# Designing a minibinder for a Marinobacter DUF952 protein

The starting design is a 64-residue minibinder that lays two helices against the target, a DUF952 domain-containing protein from Marinobacter. All structures and binding outcomes here come from computation, not experiment.

Target sequence: MEVRHLYRVISAKGWWKAHRSGVIEPCQADRRAGLMHLSTRDQVEAVAVQHFSASEFPVVVELDVDHFRDDLHWQAPTMSLPGGSPMLRGSCIDMGWVSGLHLLLFSEQNGNPRCTMKAERLDWVL

Starting binder: RRSRRSRRGRRGRSRREAIRIFRSMLRFIRLMYAYYLETGDEELLALIITYAVELIEEIIEELQ

Predicted complex (target, then binder):
Amino acid sequence: MEVRHLYRVISAKGWWKAHRSGVIEPCQADRRAGLMHLSTRDQVEAVAVQHFSASEFPVVVELDVDHFRDDLHWQAPTMSLPGGSPMLRGSCIDMGWVSGLHLLLFSEQNGNPRCTMKAERLDWVL
Amino acid sequence: RRSRRSRRGRRGRSRREAIRIFRSMLRFIRLMYAYYLETGDEELLALIITYAVELIEEIIEELQ
Repeated sequence: MEVRHLYRVISAKGWWKAHRSGVIEPCQADRRAGLMHLSTRDQVEAVAVQHFSASEFPVVVELDVDHFRDDLHWQAPTMSLPGGSPMLRGSCIDMGWVSGLHLLLFSEQNGNPRCTMKAERLDWVL
Repeated sequence: RRSRRSRRGRRGRSRREAIRIFRSMLRFIRLMYAYYLETGDEELLALIITYAVELIEEIIEELQ
């Protein structure tokens, strides 16, 4: 079973900063773990709702796994992440690995926050 | 050919790299604007304006 894309949810500010630096920098959880947290497609909306607010205007960065497959580590599934957790060895994500960008729409369902990843993606050709 | 020294903050990148970055930043602003038109979210419009100003400042710095 071979994954072609993995995802990173990041604030609009973080994405903007990455253009200047050329990398997406670790968050606090990444620094604690010593690894960069990534997401599968099925995990994106849950990660976004759990870790971001709509006012941060988070985006979903699509990454081409062919650039970093040898540095992936998959943590075992947990109750909160039944599909497991893809983790990247290293201290940043290279902007050259980016293949696309999606926006998120936040809403509520029965008073609970929800978000949906927009199907439309901005092609990221480097 | 430049007639004046570049500011130190821009020393490490080529003109071609800078233009590529500016185009990417502009594409992101245009995507946000498309979503503003779709959603009417005034907070998103404020963010778009903030980033447009920052992009202009980056371009001006590159030209110095």

The binder's helix 1 places Phe28 against target Trp15, Trp16, Val59 and Leu101, while its Ser24 hydrogen-bonds to target His19. Helix 2 also covers Trp16, and its Glu54 and Glu58 form salt bridges with target Arg20.

All mutations are in the binder. Each design is built on and compared with the reference, the best design so far, beginning with the starting one.

## The rim and the nonpolar faces

What does E38Q+E43F do?

Result: The pair is predicted to impair binding. Binder Glu38 and Glu43 only graze target Lys118 and Ser55, and the mutant has no reliable pose. Losing two negative charges may matter, but such marginal contacts do not explain the outcome.

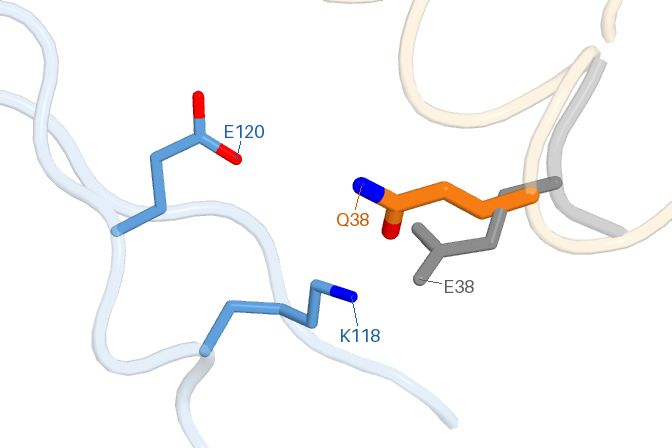
E38Q, overlaid on the earlier pose, near target Lys118 and Glu120, with the old side chain gray, the new orange and target residues blue. Each close-up shows one of several predicted models, with close polar atoms joined by dashes; a bond that most other predictions lack is treated as absent in the text.

How does Y35W+L55P+E58K fare?

Result: Predicted affinity is much lower, and the binder cannot be placed with confidence. In the reference, Tyr35 rests on target Leu103, Leu55 on Trp16, and Glu58 pairs with Arg20. Proline could disrupt helix 2 and lysine could repel Arg20, though their effects cannot be separated.

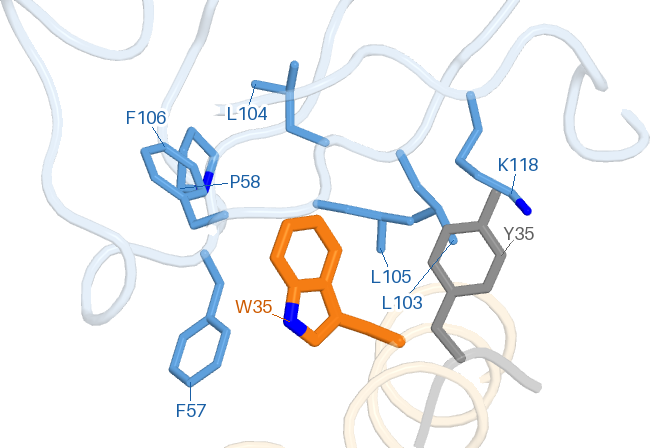
Y35W with target Phe57, Leu103 and Leu105.

What about L55K alone?

Result: The modelled interaction gets much weaker. Binder Leu55 lies against target Trp16, and with lysine no dependable pose emerges. A positive charge probably suits this nonpolar contact poorly, especially near target Arg20.

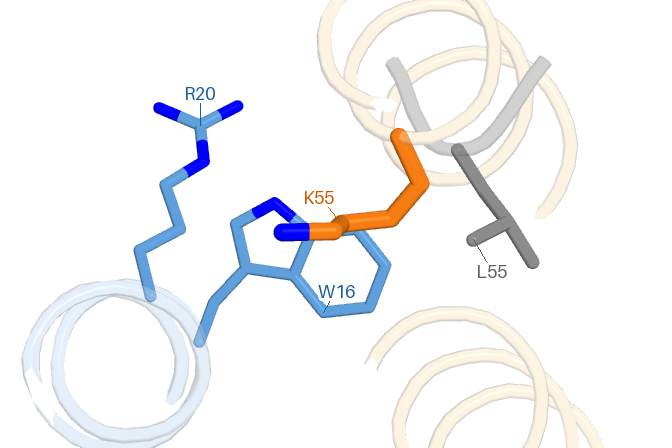
L55K, overlaid on the earlier pose, beside target Trp16 and Arg20.

What follows from L31R+E54A?

Result: This design is expected to be a far weaker binder, and its placement is uncertain. Arginine replaces a leucine that nestles against target Leu103 and Leu122, while alanine cannot make Glu54's hydrogen bond to Trp16 or salt bridge to Arg20. Either change could be responsible.

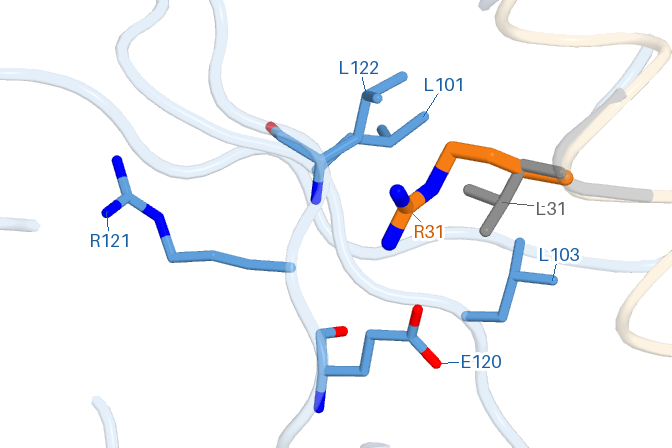
L31R, overlaid on the earlier pose, among target Leu101, Leu103 and Leu122.

## Helix 2 beside the target's Trp16 and Arg20

What is the effect of E54D?

Result: It is predicted to improve binding greatly, and this design becomes the reference. Like glutamate, binder Asp54 touches and hydrogen-bonds to target Trp16 and forms a salt bridge with Arg20. Elsewhere, binder Ser24 goes from touching target Trp124 to hydrogen-bonding with it. The shorter acid may let the helices settle more favorably, although the contacts change little for so large a gain.

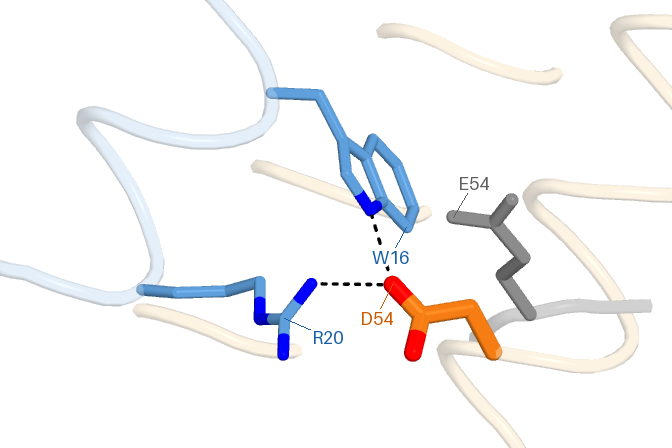
E54D beside target Trp16 and Arg20.

How does R10F+E43Q+Y51L compare?

Result: Predicted affinity is about the same, so the reference stays. Binder Phe10 and Gln43 gain contacts with target Arg20 and Phe57, respectively. Leu51 still touches Trp16 but lacks tyrosine's hydrogen bond to the Lys13 backbone, and binder Arg27 loses its bond to the target's Asp123 backbone. Gains and losses may cancel.

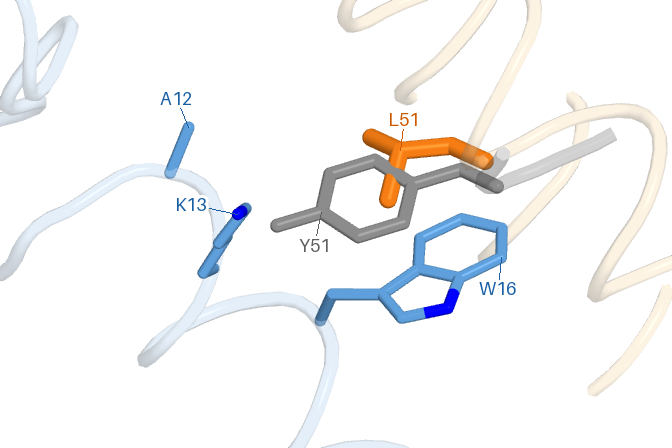
Y51L with target Ala12, Lys13 and Trp16.

## Helix 1 and the loop before it

What does R20I do in the binder?

Result: The modelled interaction gets much weaker. Binder Arg20 only brushes target Leu126, whereas isoleucine packs against it; meanwhile, binder Tyr35 loses contact with target Phe57. The branched side chain may shift helix 1, but the contacts give no clear explanation.

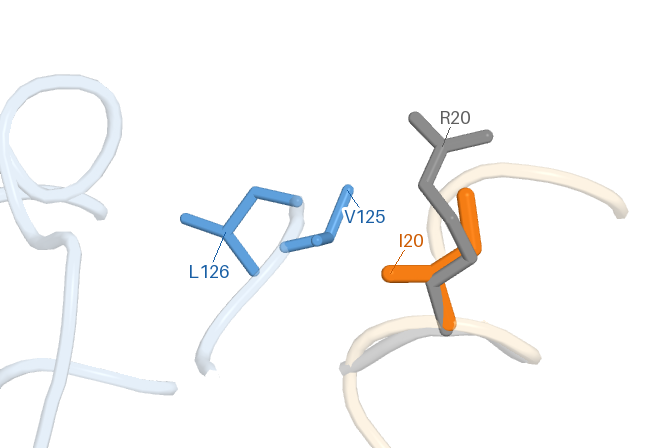
R20I beside target Val125 and Leu126.

What happens with F22L+S24A?

Result: Predicted affinity is far lower, with no trustworthy pose. Alanine lacks the hydroxyl through which binder Ser24 bonds to target His19 and Trp124. Binder Phe22 has no steady contact with the target, but its replacement could affect the binder's own fold.

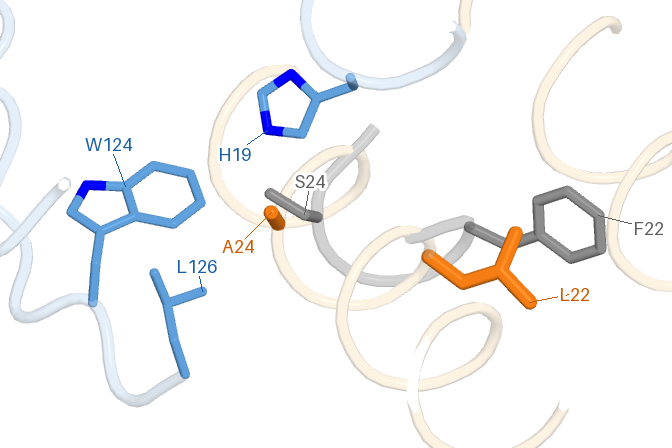
F22L+S24A with target His19, Trp124 and Leu126.

And with S24A+L44A+Y51L?

Result: The combination is predicted to impair binding severely. Binder Ala24 makes only faint contact with target His19, Trp124 and Leu126, and both serine hydrogen bonds are gone. Ala44 still reaches target Phe57, and Leu51 keeps Trp16 while losing the bond to Lys13. S24A is a plausible cause in both designs that contain it, though it is never tested alone.

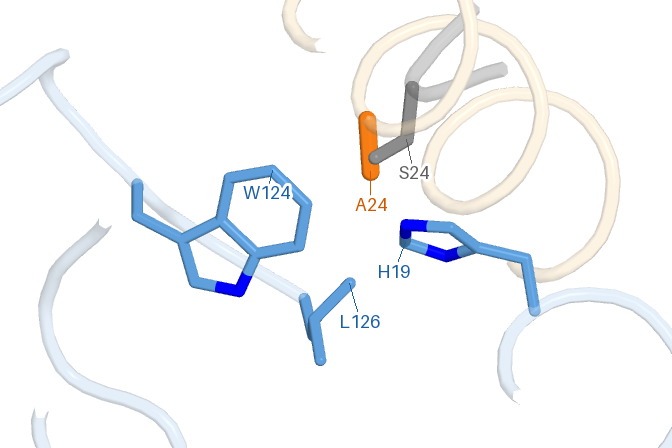
S24A with target His19, Trp124 and Leu126.

What comes of R13Y?

Result: It is expected to make a weaker binder. In this reference, the binder's loop residue Arg13 has no steady partner, and tyrosine merely skims target Ser21 and Gly22. The ring finds little to rest on, but these contacts leave the decline unexplained.

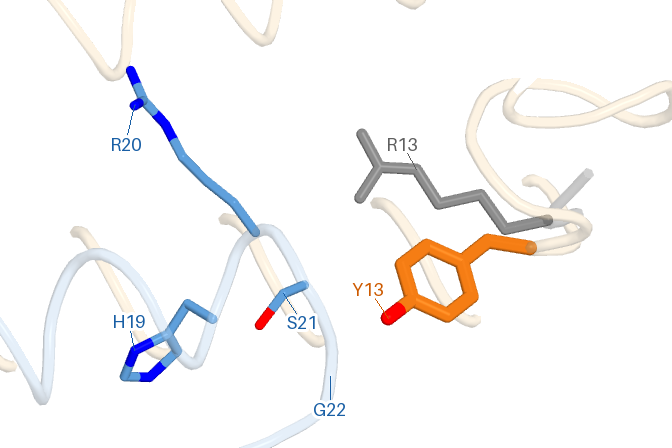
R13Y near target Arg20, Ser21 and Gly22.

## Packing along both helices

How does Y51L+E58L fare?

Result: Predicted affinity is higher, and both mutations enter the reference. Binder Leu51 stays on target Trp16 without the bond to Lys13, and Leu58 lies against Arg20 without a salt bridge. Binder Leu47 now meets target Lys13, while Asp41 and Glu43 meet Phe57. Lysine and arginine have nonpolar stems, so packing against them may outweigh the lost polar bonds. Neither mutation can be credited alone.

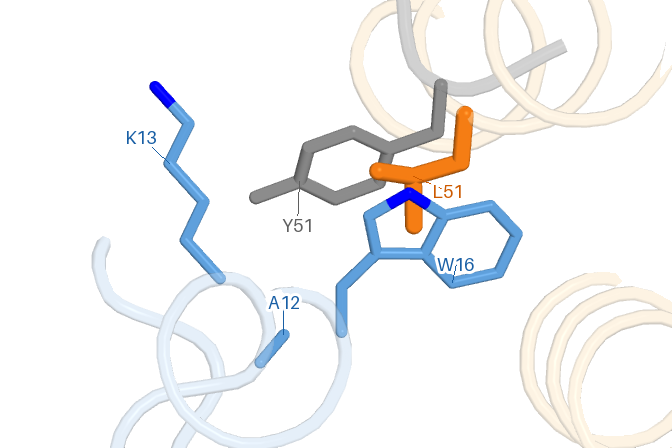
Y51L beside target Ala12, Lys13 and Trp16.

What is the outcome of I29M+L31F?

Result: The modelled interaction gets weaker. Binder Met29 touches target Trp16 as isoleucine does, and Phe31 adds Leu101 to leucine's contacts with Leu103 and Leu122. The original shapes may simply fit better, as the added contact brings no net benefit.

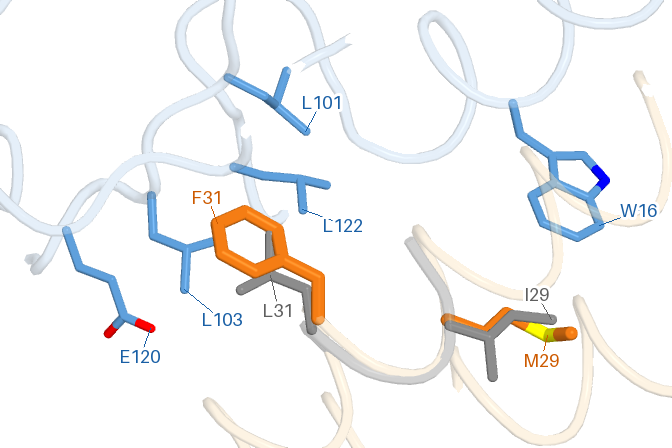
I29M+L31F with target Trp16, Leu101, Leu103 and Leu122.

What does R20A+E43R+Q64A do?

Result: Predicted binding is essentially unchanged, and the reference stands. Binder Ala20 grazes target Leu126 as arginine does, Arg43 keeps Phe57 and adds Ser55, and position 64 still has no steady contact. Since alanine is tolerated here, the earlier R20I outcome probably reflects isoleucine's shape more than the loss of charge.

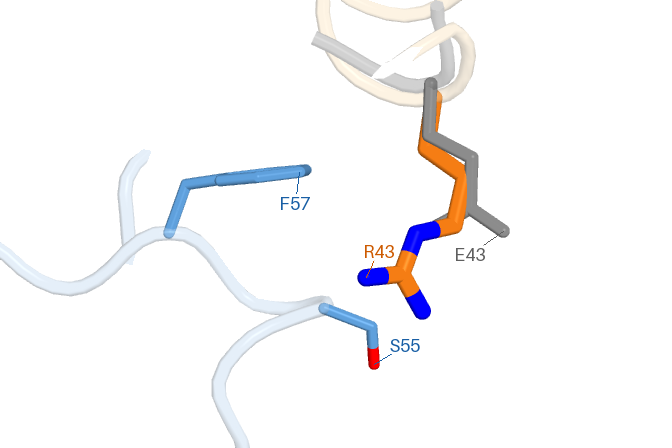
E43R beside target Ser55 and Phe57.

How does R10L+D41N+L51F compare?

Result: This design is expected to be a stronger binder and becomes the reference. Binder Phe51 spans target Ala12, Lys13 and Trp16, where leucine reaches only Trp16. Leu10 gains a contact with target Arg20, and Asn41 keeps the one with Phe57. The broader ring and the removal of a positive charge near Arg20 may both help, but their shares are unknown.

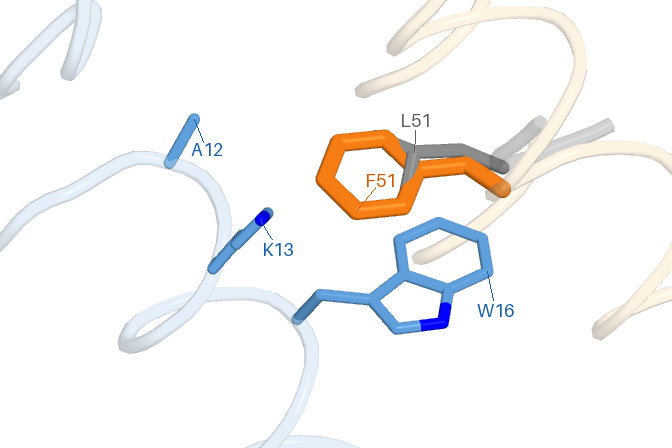
L51F with target Ala12, Lys13 and Trp16.

What about R13Q+E43V?

Result: The modelled interaction stays about as strong, so neither mutation is kept. Binder Arg13, which now hydrogen-bonds to the backbone of target Arg20 and Ser21, loses those bonds as glutamine. Val43 rests on target Phe57 as glutamate does. The loop's bonds appear dispensable, unless valine offsets their loss.

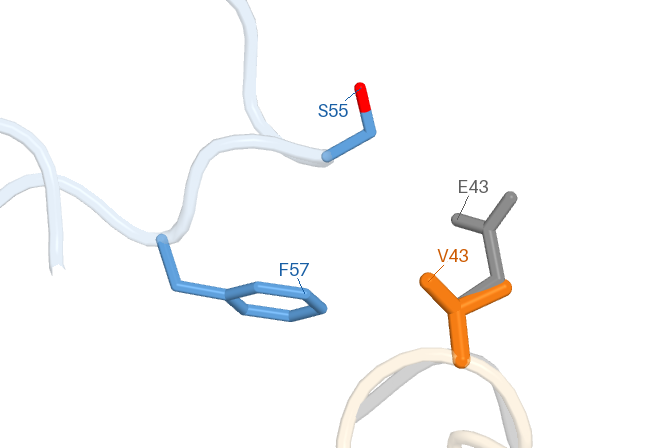
E43V beside target Ser55 and Phe57.

## Around the binder's Phe28

What happens with S24M+F28V+L58Y?

Result: Predicted affinity is much lower. Binder Val28 keeps target Trp15 and Trp16 but loses phenylalanine's reach to Ala12, Val59 and Trp124. Met24 replaces the hydrogen bonds to His19 and Trp124 with packing, while Tyr58 stays against Arg20. An underfilled pocket and the missing bonds are likely causes, and a new salt bridge from binder Glu61 to target Arg20 does not compensate.

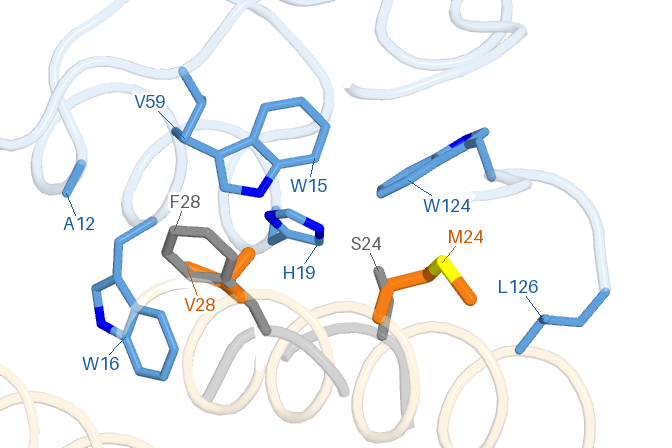
S24M+F28V with target Trp15, Trp16, His19, Val59 and Trp124.

What does R27K+F28R do?

Result: The pair is predicted to impair binding sharply, and no confident placement is found. In the reference, binder Arg27 bonds to the target's Asp123 backbone and leans on Trp124, while Phe28 fills the neighboring nonpolar pocket. Burying a charge there is probably costly, though lysine at 27 may contribute.

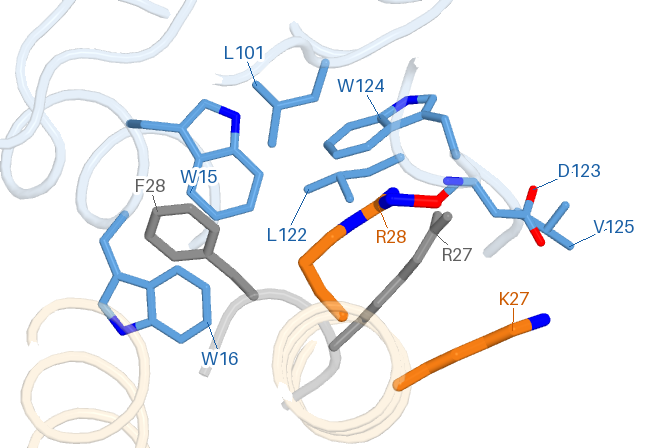
R27K+F28R with target Trp15, Trp16, Asp123 and Trp124.

## What the target asks of a binder

The best design overall carries R10L+D41N+Y51F+E54D+E58L. Its modelled interface is confident, and its predicted affinity is far higher than that of the start.

Final binder: RRSRRSRRGLRGRSRREAIRIFRSMLRFIRLMYAYYLETGNEELLALIITFAVDLIELIIEELQ

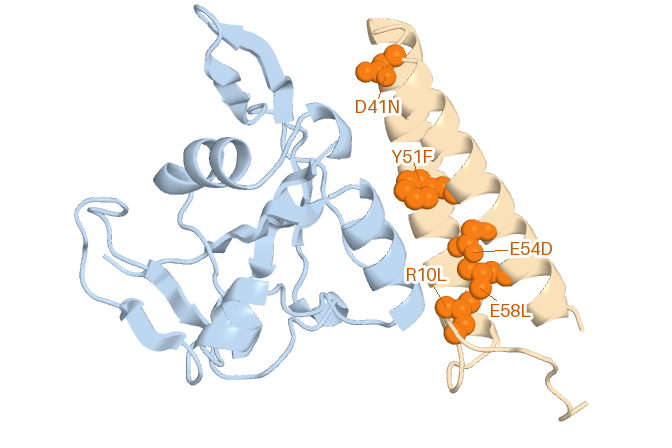
The final complex, with the target pale blue, the binder pale orange and side chains that differ from the start as orange spheres.

The predictions favor a nonpolar surface around target Trp16, built from binder Met25, Phe28, Ile29, Phe51 and Leu55, with Leu31 against the target's Leu103 and Leu122. They also favor two polar anchors: a short acid at binder position 54 for target Trp16 and Arg20, and serine at 24 for His19 and Trp124. Single mutations support Asp54 and Leu55; the other preferences rest on combinations and contacts.

At the edges, leucines at binder positions 10 and 58 appear to suit target Arg20, while position 43 accepts varied side chains beside Phe57. The predictions disfavor lysine at 55, isoleucine at 20 and tyrosine at 13. Less directly, they argue against a charge at 28 or 31, a small residue at 28, proline in helix 2 and removing the hydroxyl at 24.